# Minibinder design review: 2-amino-4-hydroxy-6-hydroxymethyldihydropteridine pyrophosphokinase

The target was bacterial 2-amino-4-hydroxy-6-hydroxymethyldihydropteridine pyrophosphokinase.

Target sequence: MTDKIYILLGSNLGNRKQNLETAIFKLQQRVDICINRVSSVYETEPIDLQDNGNSFLNQVIEISFDGFPENLLTTLEIIEFEMGRKNKGNYQSRIIDLDILFFNDRIVNSKTLKIPHKEILNRPFAMIPLLELESDLVHPEEKILVSHFLNKKNRNNVKLYN

Starting binder: MKLELKEEIETDDSVIEIFEGKFEDENGEKFVQVIFRIYDIDEDDVDPDEPLSLLSVIIVQNGKVITKDYGYEGEYFPRDEMEKEMLKRAKELI

Predicted complex (target, then binder):
Amino acid sequence: MTDKIYILLGSNLGNRKQNLETAIFKLQQRVDICINRVSSVYETEPIDLQDNGNSFLNQVIEISFDGFPENLLTTLEIIEFEMGRKNKGNYQSRIIDLDILFFNDRIVNSKTLKIPHKEILNRPFAMIPLLELESDLVHPEEKILVSHFLNKKNRNNVKLYN
Amino acid sequence: MKLELKEEIETDDSVIEIFEGKFEDENGEKFVQVIFRIYDIDEDDVDPDEPLSLLSVIIVQNGKVITKDYGYEGEYFPRDEMEKEMLKRAKELI
């Protein structure tokens, strides 16, 4: 049985598509991670008063990983650090966001980690690429299809990126 | 087996340390990576439901993983003692 662990990748700085590709490459270099599926890339236009002009590119991957969710989180943070580090300490630029959306059917509620992702059901930019990979995904806490939540959201600002 | 510290990352609430090494036994040469994370938690704020540290030990031979992660400790140790204990536990998996 292949794990169903979903990671959201996001970038809104620099060469956004290359940042997604670099993050995937770094994940692929981990011997304890297997990437099973990769979604299309989507672009999300800013829609609120605090828009800064840079749109996000988002992508979801499905992976297998045998460790605890907290170990995976640490691995993702290491990759974010490697990609964003200019100088050690507080002088660090982050060009990639890596978030755990789901970790199989696990529910985790700690200070450092919320699984499923706290905002997943409010974020079309995450649900759209996720449901491309797993259209019948059931939220383990809500016990309702993720697609039911997406159907109730305005998704006009999320477009396939080419 | 000798583990070398390859990287140390300070986060807002923890230190992450990455060790690597090679060793050989009767089955041939293996590569080992140890990742552990030590959270900055005051002794008085210890919560048994929250991790104090995390350990990941990966042993690879011929491109295949032959061991894996295990979790965290609920005991408080001074940071220097915690590092020694985590490395000791990583070596016991081999």
């Amino acid at each position: 049985m292949t794990d169903k662990i979903y990671i959201l990748l996001g970038s809104n700085l620099g060469n956004r598509k290359q940042n997604l590709e670099t993050a995937i490459f770094k994940l692929q270099q981990r011997v304890d991670i297997c990437i099973n599926r990769v979604s299309s890339v989507y672009e999300t236009e800013p829609i609120d008063l605090q828009d800064n002009g840079n749109s996000f590119l988002n992508q979801v991957i499905e992976i297998s990983f045998d460790g605890f969710p907290e170990n995976l989180l640490t691995t993702l943070e290491i990759i974010e650090f490697e990609m964003g580090r200019k100088n050690k300490g507080n002088y660090q630029s982050r060009i990639i966001d890596l978030d755990i959306l789901f970790f199989n059917d696990r529910i985790v509620n700690s200070k450092t980690l919320k699984i499923p992702h706290k905002e997943i059901l409010n974020r079309p930019f995450a649900m759209i690429p996720l449901l491309e990979l797993e259209s019948d995904l059931v939220h383990p806490e809500e016990k309702i299809l993720v697609s039911h939540f997406l159907n109730k959201k305005n998704r006009n600002n999320v477009k396939l990126y080419n | 087996m000798k583990l070398e510290l390859k990287e140390e990352i300070e986060t807002d609430d923890s230190v992450i340390e990455i060790f690597e090494g090679k060793f050989e036994d009767e089955n041939g040469e293996k590569f080992v990576q140890v990742i552990f994370r030590i959270y900055d938690i005051d002794e008085d704020d210890v919560d048994p439901d929250e991790p104090l540290s995390l350990l990941s030990v990966i042993i690879v031979q011929n491109g295949k993983v032959i061991t894996k992660d295990y979790g965290y400790e609920g005991e408080y140790f001074p940071r220097d003692e915690m590092e020694k204990e985590m490395l000791k536990r990583a070596k016991e998996l081999i």

All structures and outcomes here came from computational prediction, and none was measured.

## The binder's sheet, between target R30 and E77

In round 1, with R to E at position 37, the binder was predicted to grip the target far worse. On strand 3, R37 had formed a salt bridge with the target's helical E77. Glutamate kept the hydrogen bond and packing with target T74 but set a negative charge beside E77, probably turning attraction into repulsion. The starting design remained the parent sequence.

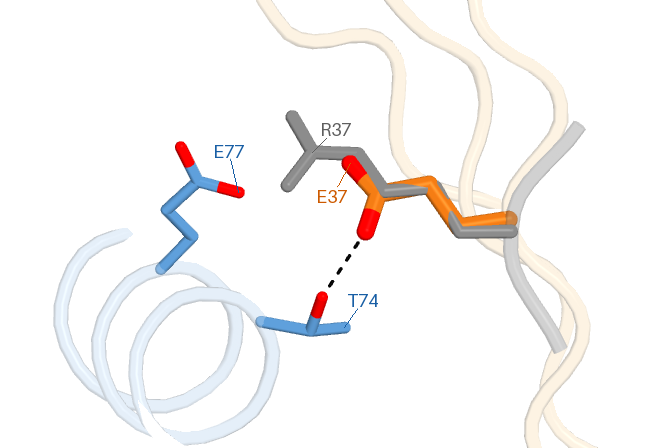
R to E at position 37 near target T74 and E77, with the old side chain gray, the new one orange and target residues blue. Only one of the repeated predictions is pictured each time, with dashes for its possible hydrogen bonds; only those that persist from model to model count as bonds in the text.

In round 2, V to Q at position 60 and G to K at position 71 were together expected to improve binding. Q60, on strand 4, lay against target V31 as valine had. On strand 5, glycine had made no lasting contact, whereas K71 rested on target F68 and paired with target E70. Lysine's long stem and charged tip plausibly suited these neighbors, though neither substitution was tested alone. Both were carried forward.

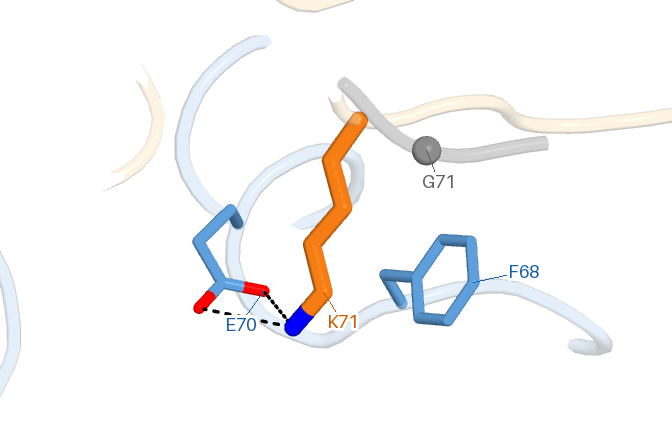
G to K at position 71, with target F68 and E70.

Round 3 introduced Q to E at position 33, and the better predicted binder was the variant rather than the parent sequence. On strand 3, Q33 had only grazed the target's loop residue R30. Glutamate, similar in size but negative, formed a salt bridge with it, which likely explained the gain. E33 was kept.

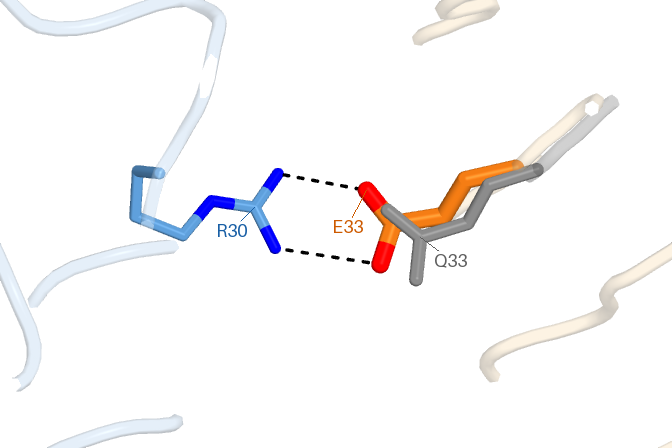
Q to E at position 33, with target R30.

In round 4, with L to E at position 55 and Q to K at position 60, predicted binding went down sharply. Position 55, on strand 4, kept its backbone hydrogen bond to target N71, but K60 lost touch with target V31. The binder shifted, and its I35 and R37 stopped packing against target I78 and T74, respectively. Either substitution could have been responsible, and neither was kept.

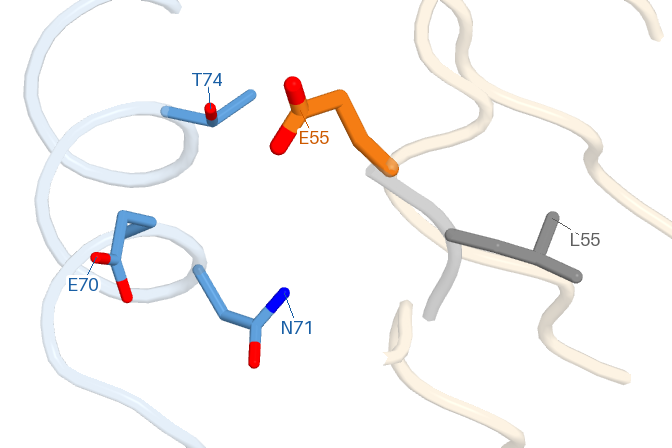
L to E at position 55, with target E70, N71 and T74.

## The interface rim and the binder's loops

Round 5 examined K to E at position 64, and modelled binding was greatly diminished by it. K64, on strand 5, had no stable target contact, and the variant could not be placed reliably, so contacts offered no explanation. Added negative charge may have been unwelcome near an acid-rich surface. Lysine stayed.

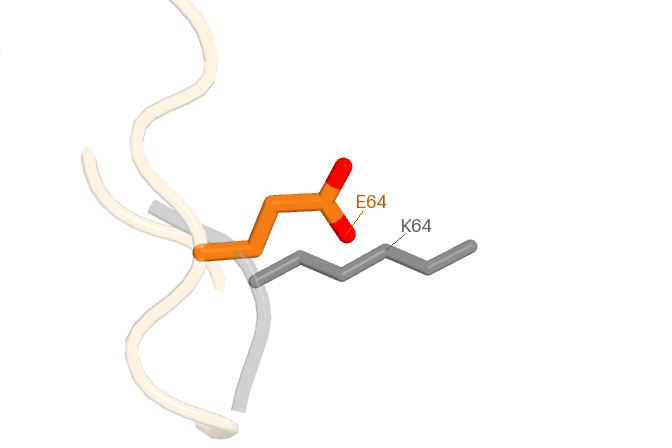
K to E at position 64, overlaid on the parent sequence's pose, with no target residue near enough to draw.

In round 6, with F to I at position 36 and D to N at position 49, the binder was predicted to grip the target better. Neither position, on strand 3 and in a loop respectively, touched the target consistently before or after, leaving the gain unexplained. Both substitutions entered the parent sequence.

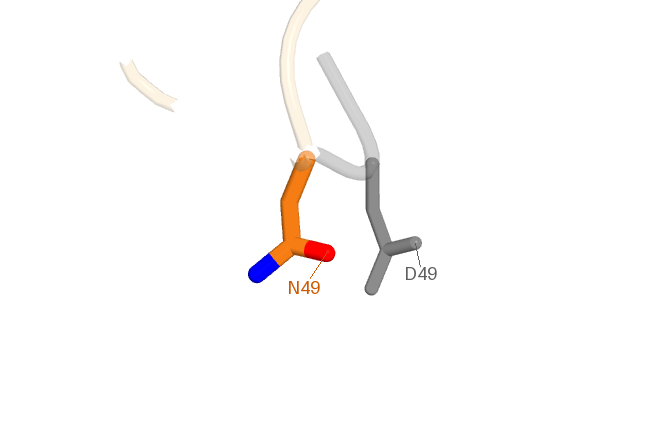
D to N at position 49, with no target residue within drawing range.

In round 7, D to E at position 13 and L to Q at position 54 were expected to weaken binding. Loop residue D13 had brushed target T112, while the longer E13 approached the like charge of target E77. On strand 4, Q54 retained leucine's packing against target E70 and added hydrogen bonds to that residue's backbone and to target T74. Repulsion, or the cost of burying a polar group, may have outweighed those bonds. The pair was dropped.

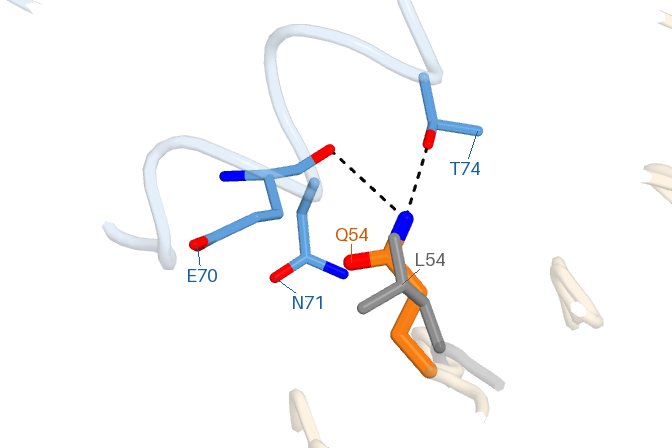
L to Q at position 54, with target E70, N71 and T74.

Round 8 combined K to E at position 6 with Q to N at position 60, and the parent sequence was by far the better predicted binder. K6, on strand 1, had made no persistent contact, while Q60 had leaned on target V31. The variant had no dependable placement, so the charge reversal and the shorter amide could not be judged separately. Both were discarded.

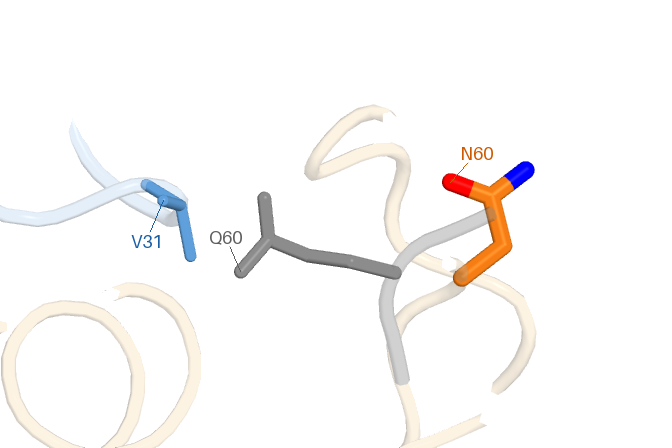
Q to N at position 60, overlaid on the parent sequence's pose, with target V31.

## The sheet along the target's helix and adjoining loops

In round 9, with I to Y at position 35, computed binding went down. On strand 3, isoleucine had packed against target I78. Tyrosine did too, but it also pressed against and hydrogen-bonded to target R30, and the salt bridge from binder E33 disappeared. The larger ring apparently displaced a more valuable interaction, and I35 stayed.

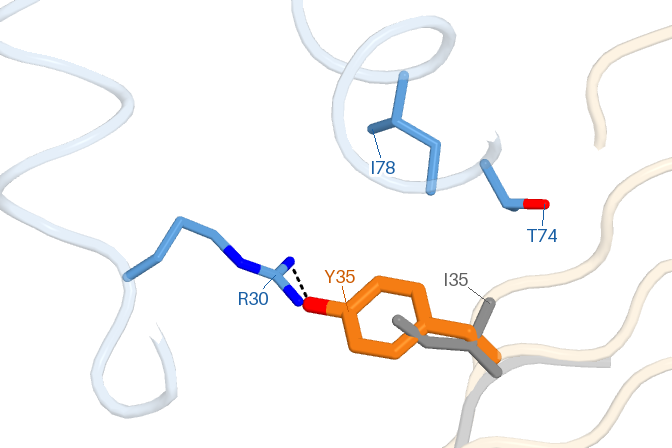
I to Y at position 35, with target R30, T74 and I78.

Round 10 examined F to Y at position 19 and I to T at position 41, and predicted binding was essentially unaffected. These strand 2 and loop positions had no regular target contact in either version, which may be why the added hydroxyls mattered little. The parent sequence was unchanged.

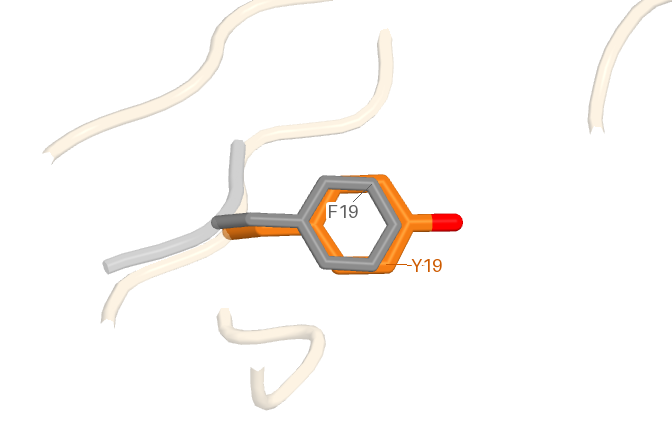
F to Y at position 19, with no target residue close enough to show.

In round 11, with T to S at position 67 and D to H at position 69, the binder was predicted to grip the target about the same. On strand 5, threonine had skimmed target D32 and D66, and serine skimmed only D32. Histidine kept aspartate's packing with target G67 and N71 but exchanged F68 for F65, seemingly an even trade. Neither was adopted.

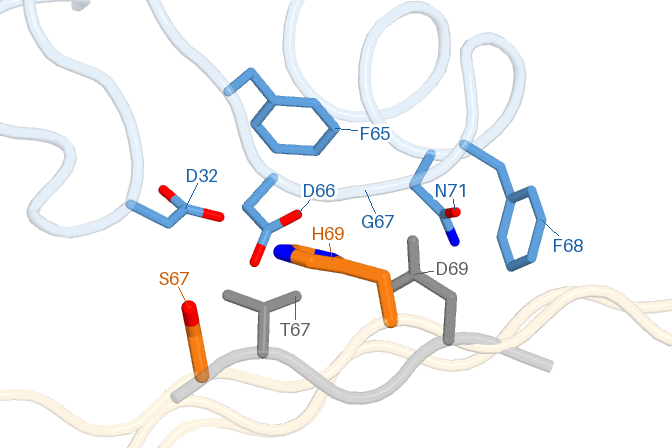
D to H at position 69 and T to S at position 67, with target D32, F65, D66, G67, F68 and N71.

In round 12, E to L at position 7 and R to Y at position 37 were expected to weaken binding greatly. On strand 1, leucine packed against target F81, which glutamate had hardly reached. Y37 still lay on target T74 but lost both the hydrogen bond to it and the salt bridge to E77. Together with round 1, this suggested that position 37 needed its positive charge, although leucine's own effect was unresolved. The pair was rejected.

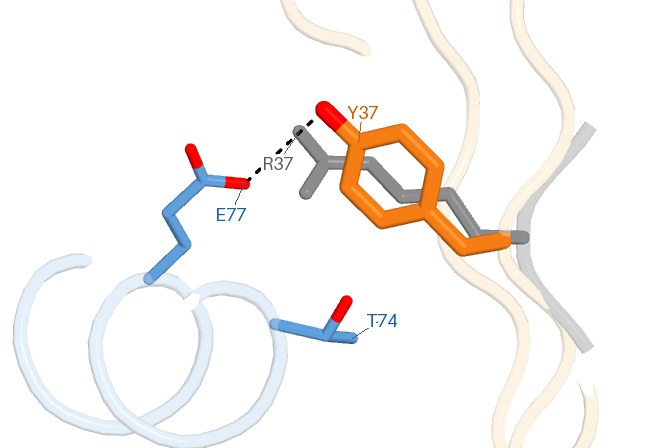
R to Y at position 37, with target T74 and E77.

Round 13 paired T to I at position 11 with D to E at position 47, and the parent sequence was much the better binder in the prediction. T11, on strand 1, had lightly touched target E77, and loop residue D47 had just reached target K111. No trustworthy pose emerged for the variant, so the cause stayed unclear. Neither substitution was retained.

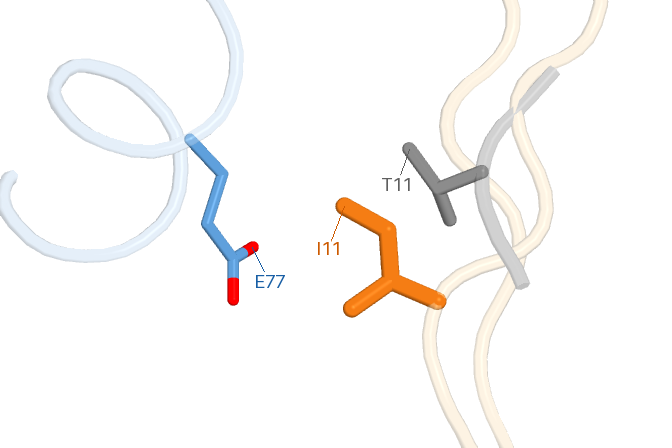
T to I at position 11, with target E77.

## Strand 4 opposite target E70 and V31

In round 14, with L to M at position 54, predicted binding fell. Methionine kept the packing against target E70 and extended to N71, while binder D69 lost contact with target F68. Since the glutamine variant had also fared worse, compact, branched leucine may have fitted better than longer, flexible side chains. L54 remained.

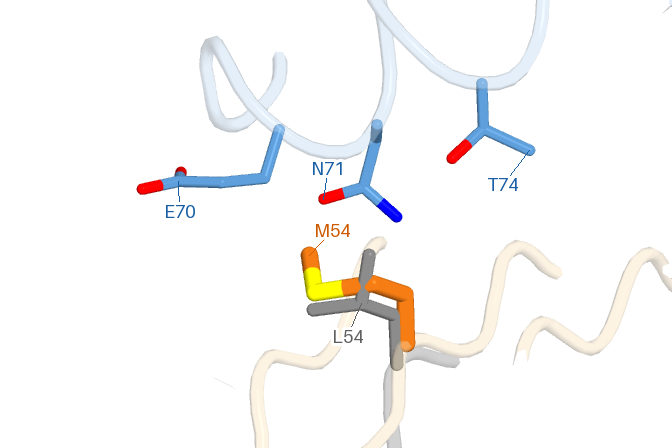
L to M at position 54, with target E70, N71 and T74.

Round 15 examined Q to E at position 60, and modelled binding was diminished by it. Glutamine had packed against target V31, but glutamate scarcely met it. As the two have nearly the same shape, charge was the likely cause, perhaps because target D32 follows V31. Q60 was retained.

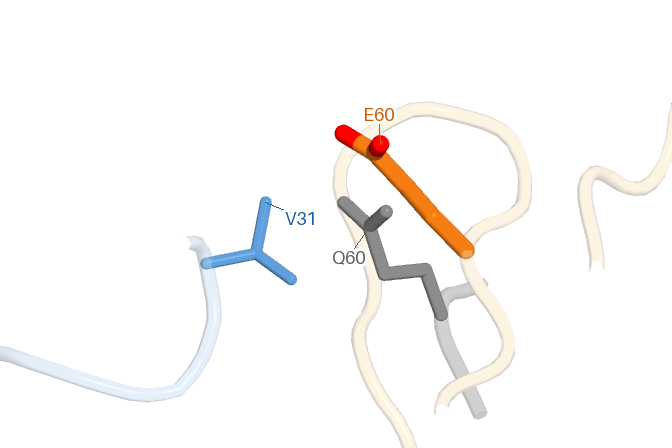
Q to E at position 60, with target V31.

## What the target wants

The best design came from round 6 and was predicted to bind far better than the start, with a confidently modelled interface. It carried Q to E at position 33, F to I at position 36, D to N at position 49, V to Q at position 60 and G to K at position 71.

Final binder: MKLELKEEIETDDSVIEIFEGKFEDENGEKFVEVIIRIYDIDEDDVDPNEPLSLLSVIIQQNGKVITKDYKYEGEYFPRDEMEKEMLKRAKELI

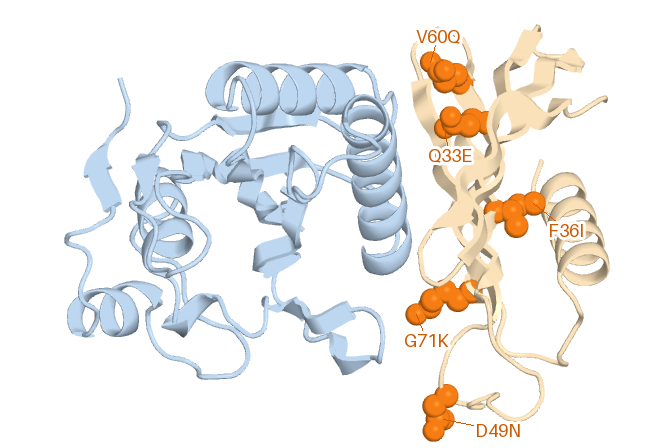
The final complex, with the target pale blue, the binder pale orange and side chains that differ from the start as orange spheres.

The predictions favored complementary charges around a hydrophobic center. Binder I9, I16, I18 and I35 covered target I78, though only I35 was varied. Around them, the favored residues were arginine at position 37 for target T74 and E77, glutamate at 33 for target R30 and, less certainly, lysine at 71 for target F68 and E70. Leucine was preferred at 54, and a neutral side chain able to reach target V31 at 60. Binder E50, L55, V65 and D69 completed the interface.

The predictions argued against acids facing target E77 or at positions 60 and 64, and against a bulky ring at 35 that competed for target R30. Added contacts alone were a poor guide, since several variants gained them and were still predicted to bind worse.